Target YunG: MIDVNILEQIFKNCWSIDSSSKWTKENPANGQCGVTSLVLHDLYGGDIVKTWTNDGWHFYLYINGDRIDLTKSQFREPIDYRDNPSSREEAFLDTNMEQYRYLKGSVLTKIVNFFS

Starting binder: QSSSEEEEEIRELREFLEINNFFLRLVFKLLMKVVKFLRSGGSSSEDVRKALKYKRKLFKLLLELYEISYELEEELRRAEKKRRRRRRRRRRRR

Folding the sequences together gives this model.
Amino acid sequence: MIDVNILEQIFKNCWSIDSSSKWTKENPANGQCGVTSLVLHDLYGGDIVKTWTNDGWHFYLYINGDRIDLTKSQFREPIDYRDNPSSREEAFLDTNMEQYRYLKGSVLTKIVNFFS
Amino acid sequence: QSSSEEEEEIRELREFLEINNFFLRLVFKLLMKVVKFLRSGGSSSEDVRKALKYKRKLFKLLLELYEISYELEEELRRAEKKRRRRRRRRRRRR
Repeated sequence: MIDVNILEQIFKNCWSIDSSSKWTKENPANGQCGVTSLVLHDLYGGDIVKTWTNDGWHFYLYINGDRIDLTKSQFREPIDYRDNPSSREEAFLDTNMEQYRYLKGSVLTKIVNFFS
Repeated sequence: QSSSEEEEEIRELREFLEINNFFLRLVFKLLMKVVKFLRSGGSSSEDVRKALKYKRKLFKLLLELYEISYELEEELRRAEKKRRRRRRRRRRRR
């Protein structure tokens, strides 16, 4: 798996209003957890999991015993990770096919170009 | 479409998606290995040219698998949405 810090930078550069209507320059991860979890799941597999926050369900990945949460930066307070089971179906309720297609295409292109 | 046909369709779409995503992940891993080789330096110009050819072929294949996965995902989401709407209507009538 690509280093998590590099993945975080790649996703930060891809996140936009086209991947979430809540995106801002000040909080680029805002509203991105569902769509980001789907794209990471496409590339690396693992389990989509969730935890409850004051802002509602927060989605992330559990891969090979590690929690991967690229969108934790959207929150001011520490997250109480419960790793509740979730699914692609639940994550898709947090986004749509247009946002998902945009983010997946953008991330794939940037990964290939980053290592060129 | 009957309820049992709908559930079978969802199961079949999930299976096809899982199979296609398995191959997508495999091609992605191979592509990353080729990219790592190209960044290592110290290889002959012929080895570099071969690796660039494989990178292009693997990236094209990755995009084709991505499009298939996208089509399957769209079909699956549509079927799941239809099932959710049918289940809501039955709960209201009870």

All structures and binding effects described here are computed predictions, not measurements.

## Mutant 1

Problem: Gain, loss or no change from Glu73→Tyr, in the binder's second helix?

Solution: A large predicted loss. Tyrosine still rests against target Phe92 and Met97, but gives up glutamate's salt bridge to target Arg88. Binder Arg14 also loses its bridge to target Glu89. The ring apparently cannot compensate for these charge pairs.

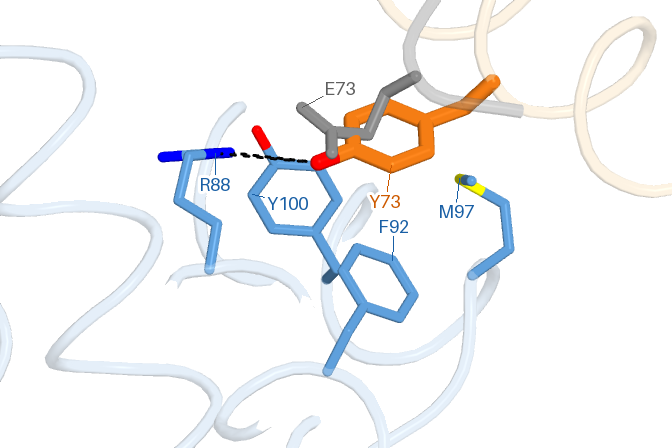
Glu73→Tyr, with the old side chain gray, the new one orange, and target Arg88, Phe92, Met97 and Tyr100 blue. Here and below, any dashes link polar atoms that lie close in one sampled model; the text goes by what most predictions agree on, which may be fewer bonds.

## Mutant 2

Problem: Could you tell me whether Glu73→Ile is likely to hurt the interaction?

Solution: Yes, it is predicted to hurt badly. Isoleucine adds contact with target Tyr100, but the Arg88 bridge disappears, as do those from binder Arg14 and Arg83 to target Glu89. Extra packing seems a poor exchange for charge.

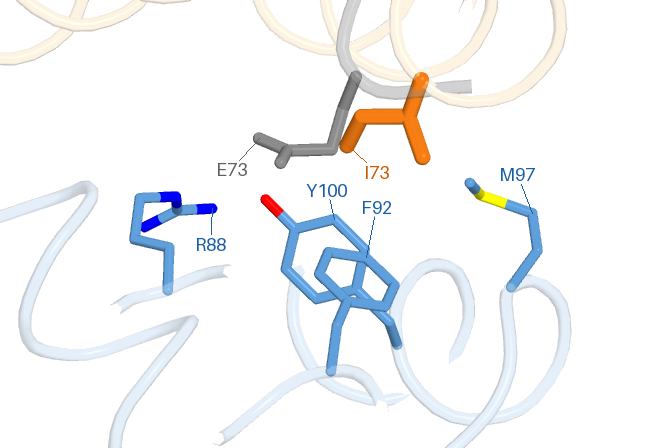
Glu73→Ile beside target Arg88, Phe92, Met97 and Tyr100.

## Mutant 3

Problem: Is Glu80→Tyr, farther along the second helix, likely to make the binder stickier?

Solution: No, far less sticky, by prediction. Tyrosine keeps contact with target Glu89 and removes a close pairing of negative charges, which sounds helpful. However, binder Arg83 loses its salt bridge to Glu89, which may outweigh that relief.

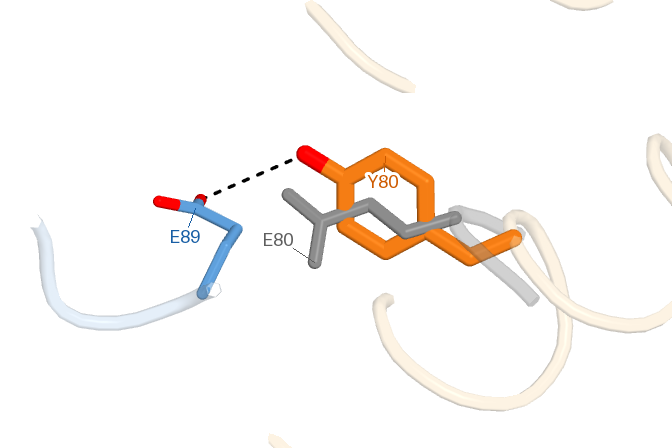
Glu80→Tyr beside target Glu89.

## Mutant 4

Problem: Would you call Tyr70→Met, in the second helix, a gain or a loss?

Solution: A large computed gain. Both side chains lie against target Tyr100 and Arg101, but methionine trades target Met97 for Lys104. Binder Leu31 and Met32 also reach target Val112, and binder Tyr66 meets target Gly105. A flexible hydrophobic chain may let both helices settle better than the rigid ring does. This becomes the parent sequence.

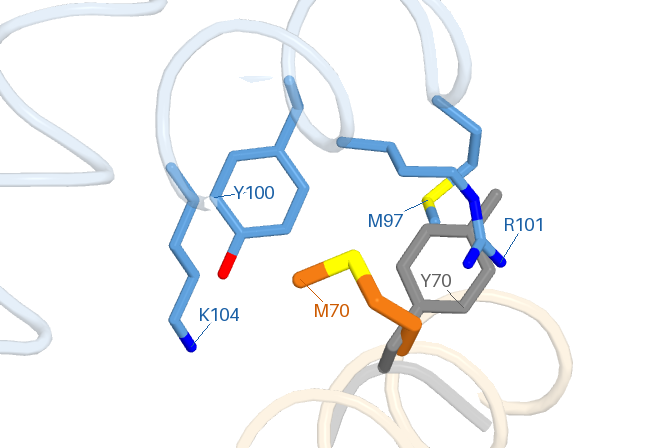
Tyr70→Met among target Met97, Tyr100, Arg101 and Lys104.

## Mutant 5

Problem: With binder Met70 in place, is Glu73→Ile a gain, a loss or no change?

Solution: Again a large predicted loss. Glutamate already reaches target Tyr100 in this parent sequence, so isoleucine adds no partner while losing the Arg88 bridge and the Phe92 contact.

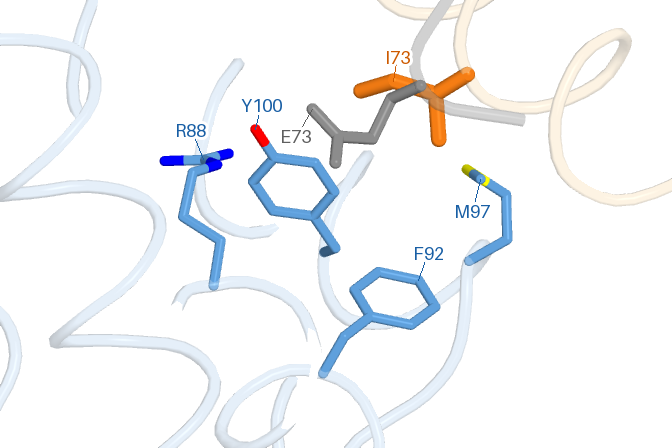
Glu73→Ile near target Arg88, Phe92, Met97 and Tyr100.

## Mutant 6

Problem: Can you say whether Glu80→Asn is likely to hurt the interaction?

Solution: Yes, modelled binding weakens. The shorter, neutral asparagine lets go of target Glu89, and binder Arg83 again loses its bridge there. Both replacements suggest that Glu80 helps position that arginine.

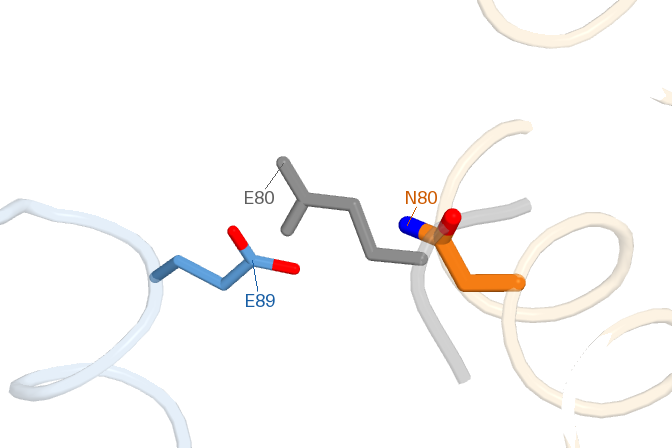
Glu80→Asn with target Glu89.

## Mutant 7

Problem: Should Met70→Gln make the binder stickier?

Solution: No, it is expected to be much less sticky. Glutamine keeps target Arg101 but loses Tyr100 and Lys104, and Arg101 switches its salt bridge from binder Glu67 to Glu74. Since glutamine is similarly long and flexible, methionine's hydrophobicity probably matters.

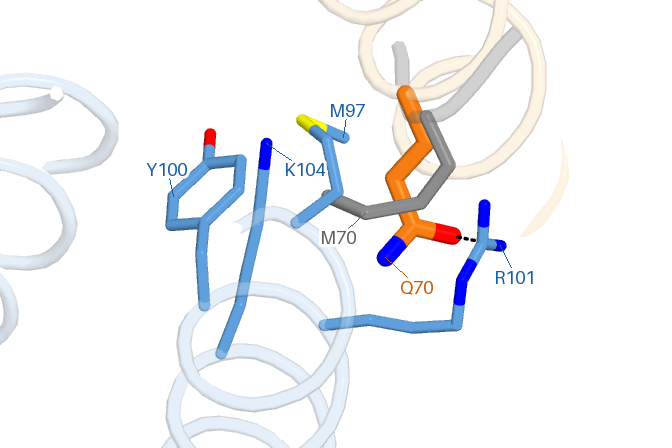
Met70→Gln among target Met97, Tyr100, Arg101 and Lys104.

## Mutant 8

Problem: In your view, is Glu8→Ala, early in the first helix, a gain or a loss?

Solution: A wash, by prediction. Neither residue has a lasting contact with the target, and a new contact between binder Met32 and target Ile2 brings no evident benefit. The parent sequence keeps Glu8.

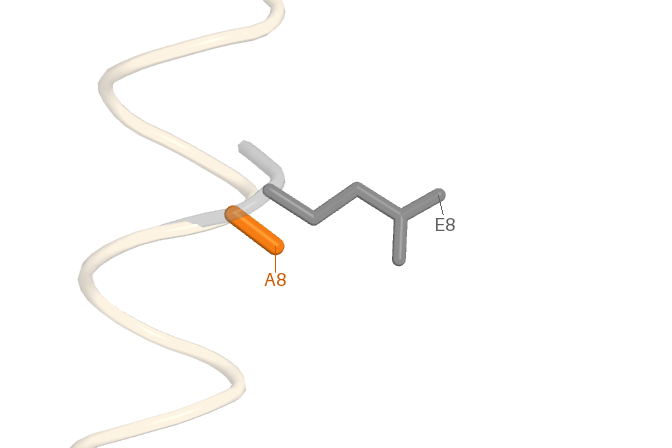
Glu8→Ala, with no target residue near enough to draw.

## Mutant 9

Problem: Gain, loss or no change from Arg25→Glu, in the first helix?

Solution: A large computed loss. Arginine hydrogen-bonds to the backbone of target His41 and Asp42 and leans on Leu43. Glutamate cannot donate those bonds and only grazes target Leu43 and Tyr44. Its negative charge may also be unwelcome near Asp42.

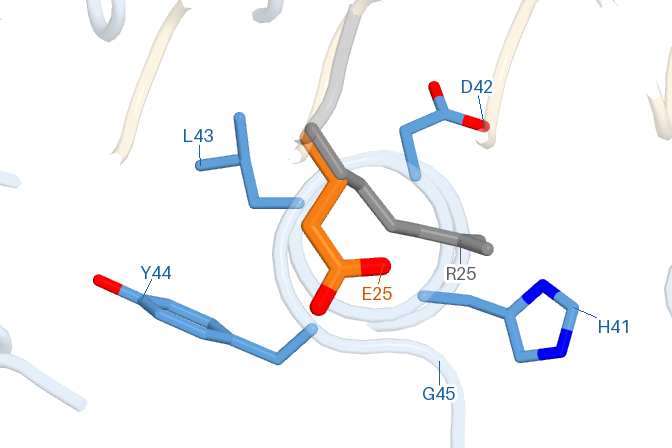
Arg25→Glu beside target His41, Asp42, Leu43, Tyr44 and Gly45.

## Mutant 10

Problem: Would you expect Arg77→Leu, in the second helix, to hurt the interaction?

Solution: No, predicted binding stays about the same. Leucine covers target Phe92 and Met97 as arginine does, suggesting that arginine contributes through its hydrocarbon stretch more than its charge. The mutation is not kept.

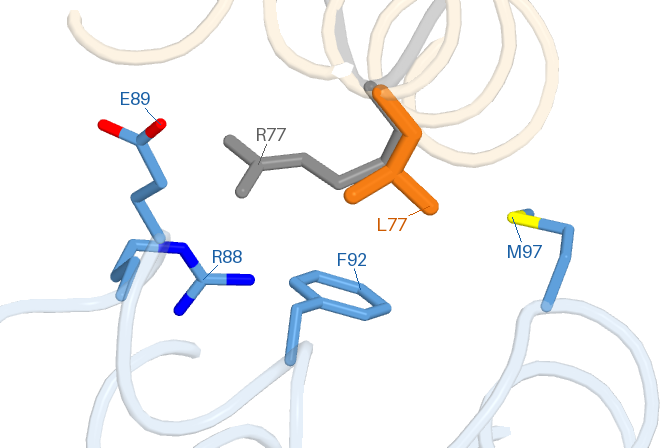
Arg77→Leu near target Arg88, Glu89, Phe92 and Met97.

## Mutant 11

Problem: Is Arg39→Lys, in the first helix, likely to make the binder stickier?

Solution: No, the prediction is essentially unchanged. Arginine lies against target Phe115 whereas lysine only brushes it, so this contact seems to matter little. Arg39 stays.

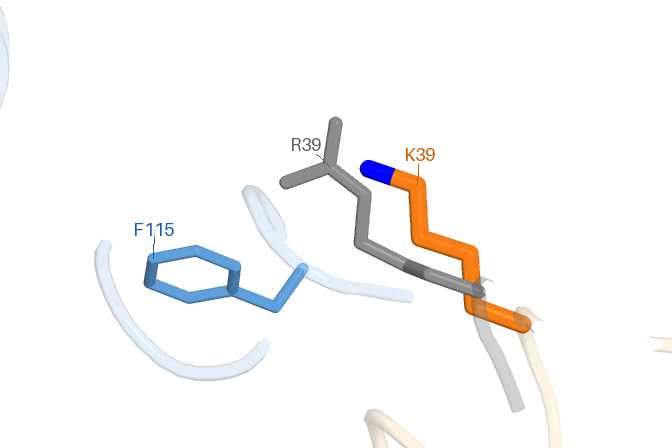
Arg39→Lys beside target Phe115.

## Mutant 12

Problem: Would you judge Leu24→Phe, in the first helix, a gain or a loss?

Solution: A predicted gain. Leucine scarcely reaches target Leu43 and Lys104, while phenylalanine sits against both, plus Asp42 and Leu108. The larger ring seems to fill spare room, outweighing the loss of contact between target Val112 and binder Leu31 and Met32. Phe24 joins Met70 in the parent sequence.

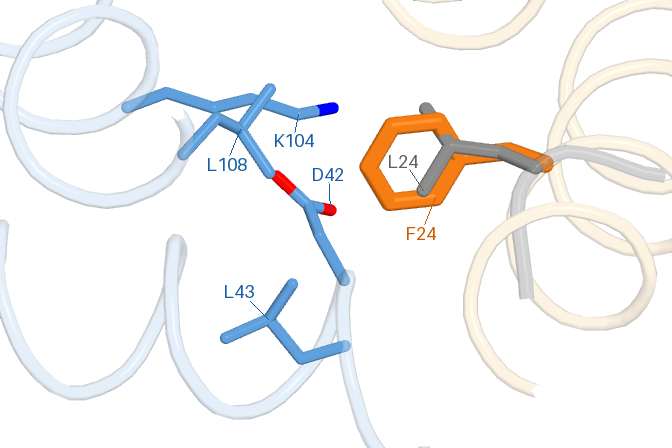
Leu24→Phe among target Asp42, Leu43, Lys104 and Leu108.

## Mutant 13

Problem: Gain, loss or no change from Phe59→Gly, in the second helix?

Solution: A modelled loss. The ring covers target Leu108, Thr109 and Val112, whereas glycine barely reaches Val112. Contacts shift elsewhere, with binder Lys55 engaging target Val112 and Phe115, but apparently do not compensate. Glycine may also loosen the helix.

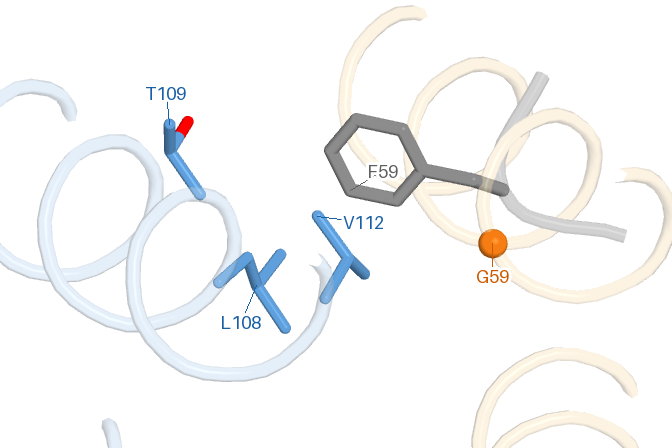
Phe59→Gly opposite target Leu108, Thr109 and Val112.

## Mutant 14

Problem: Could you tell me whether Glu74→Gly, in the same helix, is likely to hurt?

Solution: No, the computed interaction hardly changes. Glutamate's contact with target Met97 fades, but other contacts hold, so this side chain looks dispensable. The parent sequence stays as it is.

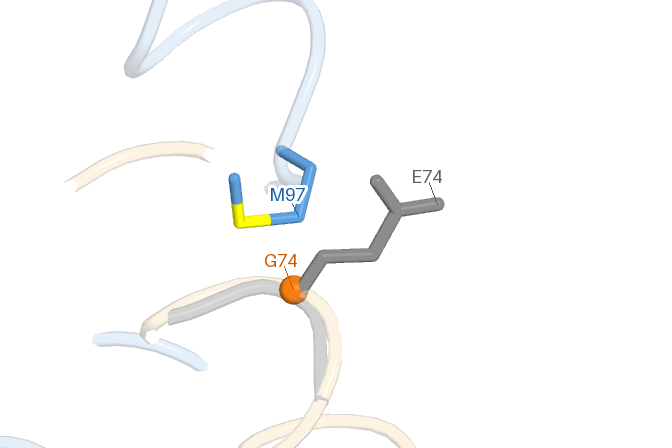
Glu74→Gly beside target Met97.

## Mutant 15

Problem: Might Arg77→Thr make the binder stickier?

Solution: No, it is predicted to be less sticky. Threonine loses target Phe92 and Met97. Binder Glu73 also leaves Phe92, and binder Glu80 and Arg83 lose their packing and salt bridge, respectively, with target Glu89. Since leucine is tolerated, position 77 probably needs nonpolar reach.

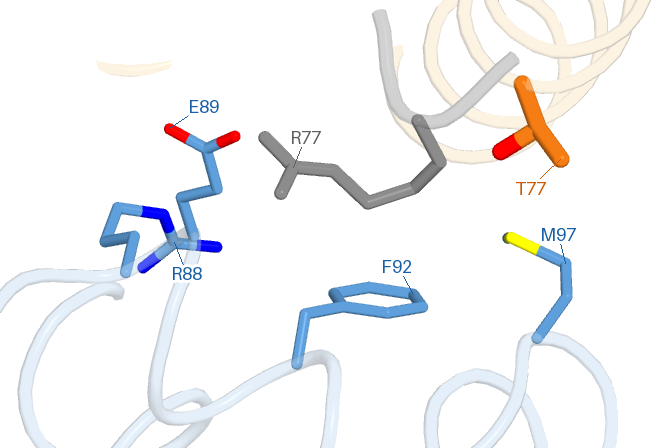
Arg77→Thr near target Arg88, Glu89, Phe92 and Met97.

## Mutant 16

Problem: Is Ala51→Gly, in the second helix, a gain or a loss, in your view?

Solution: Neither, according to the prediction. Position 51 has no stable target contact before or after, and binder Met32 newly touching target Phe115 makes no apparent difference. Ala51 stays.

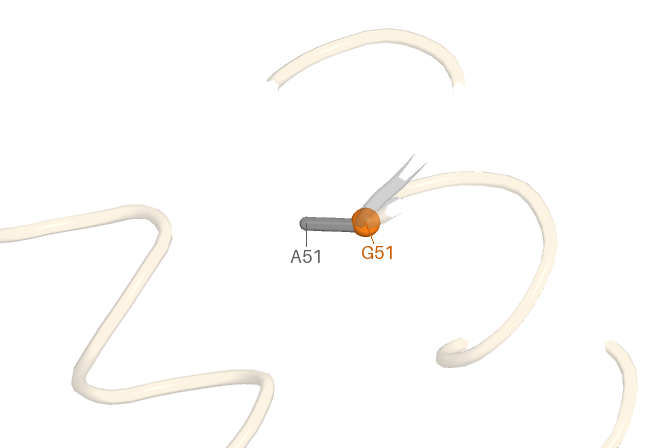
Ala51→Gly, with no target residue close enough to show.

## Mutant 17

Problem: Gain, loss or no change from Met32→Leu, in the first helix?

Solution: No appreciable predicted change. Leucine keeps target Ile2 and exchanges Ile111 for Phe115, while binder Leu62 leaves target Leu108. Either hydrophobic side chain seems to serve, and Met32 is retained.

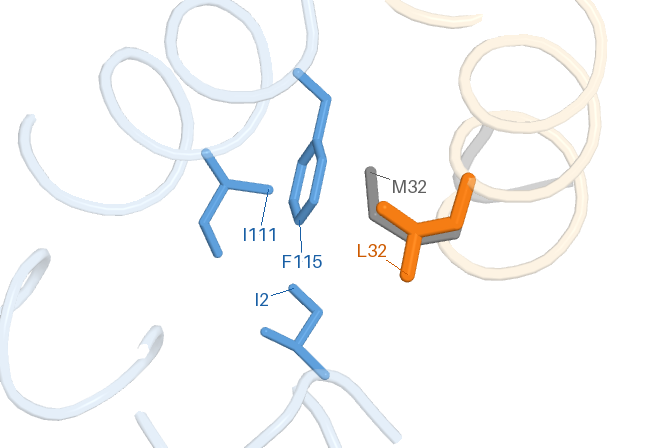
Met32→Leu among target Ile2, Ile111 and Phe115.

## What YunG wants from a binder

The best design carries Tyr70→Met + Leu24→Phe and is predicted to bind far better than the starting binder.

Final binder: QSSSEEEEEIRELREFLEINNFFFRLVFKLLMKVVKFLRSGGSSSEDVRKALKYKRKLFKLLLELYEISMELEEELRRAEKKRRRRRRRRRRRR

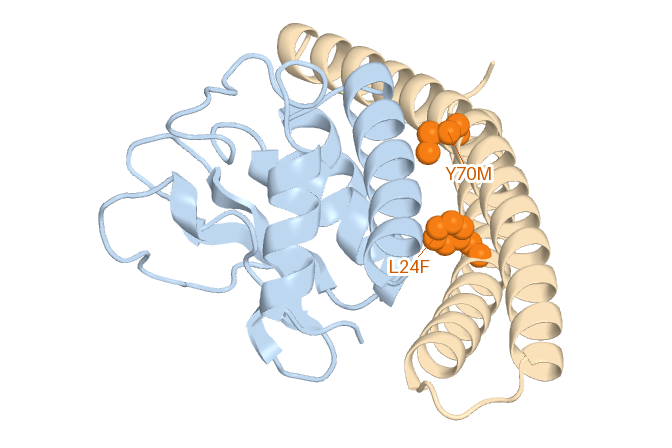
The final complex, with the target pale blue, the binder pale orange, and binder Phe24 and Met70 as orange spheres.

The predictions favor hydrophobic side chains shaped to their sites. These are an aromatic ring at binder position 24 against target Leu43 and Leu108, another at 59 over target Leu108 and Val112, and flexible methionine at 70 against target Tyr100, Arg101 and Lys104. Position 77 suits arginine or leucine, either of which reaches target Phe92 and Met97.

They also favor keeping specific polar partners: binder Arg25 donating hydrogen bonds to the target backbone, binder Glu73 pairing with target Arg88, and binder Glu80 apparently supporting the bridge from Arg83 to target Glu89. Binder positions 8, 32, 39, 51 and 74 tolerate the mutations tried, without benefit.

The predictions argue against reversing the charge at 25, removing it at 73 or 80, stripping the side chain from 59, using tyrosine or glutamine at 70, or placing a short polar residue at 77.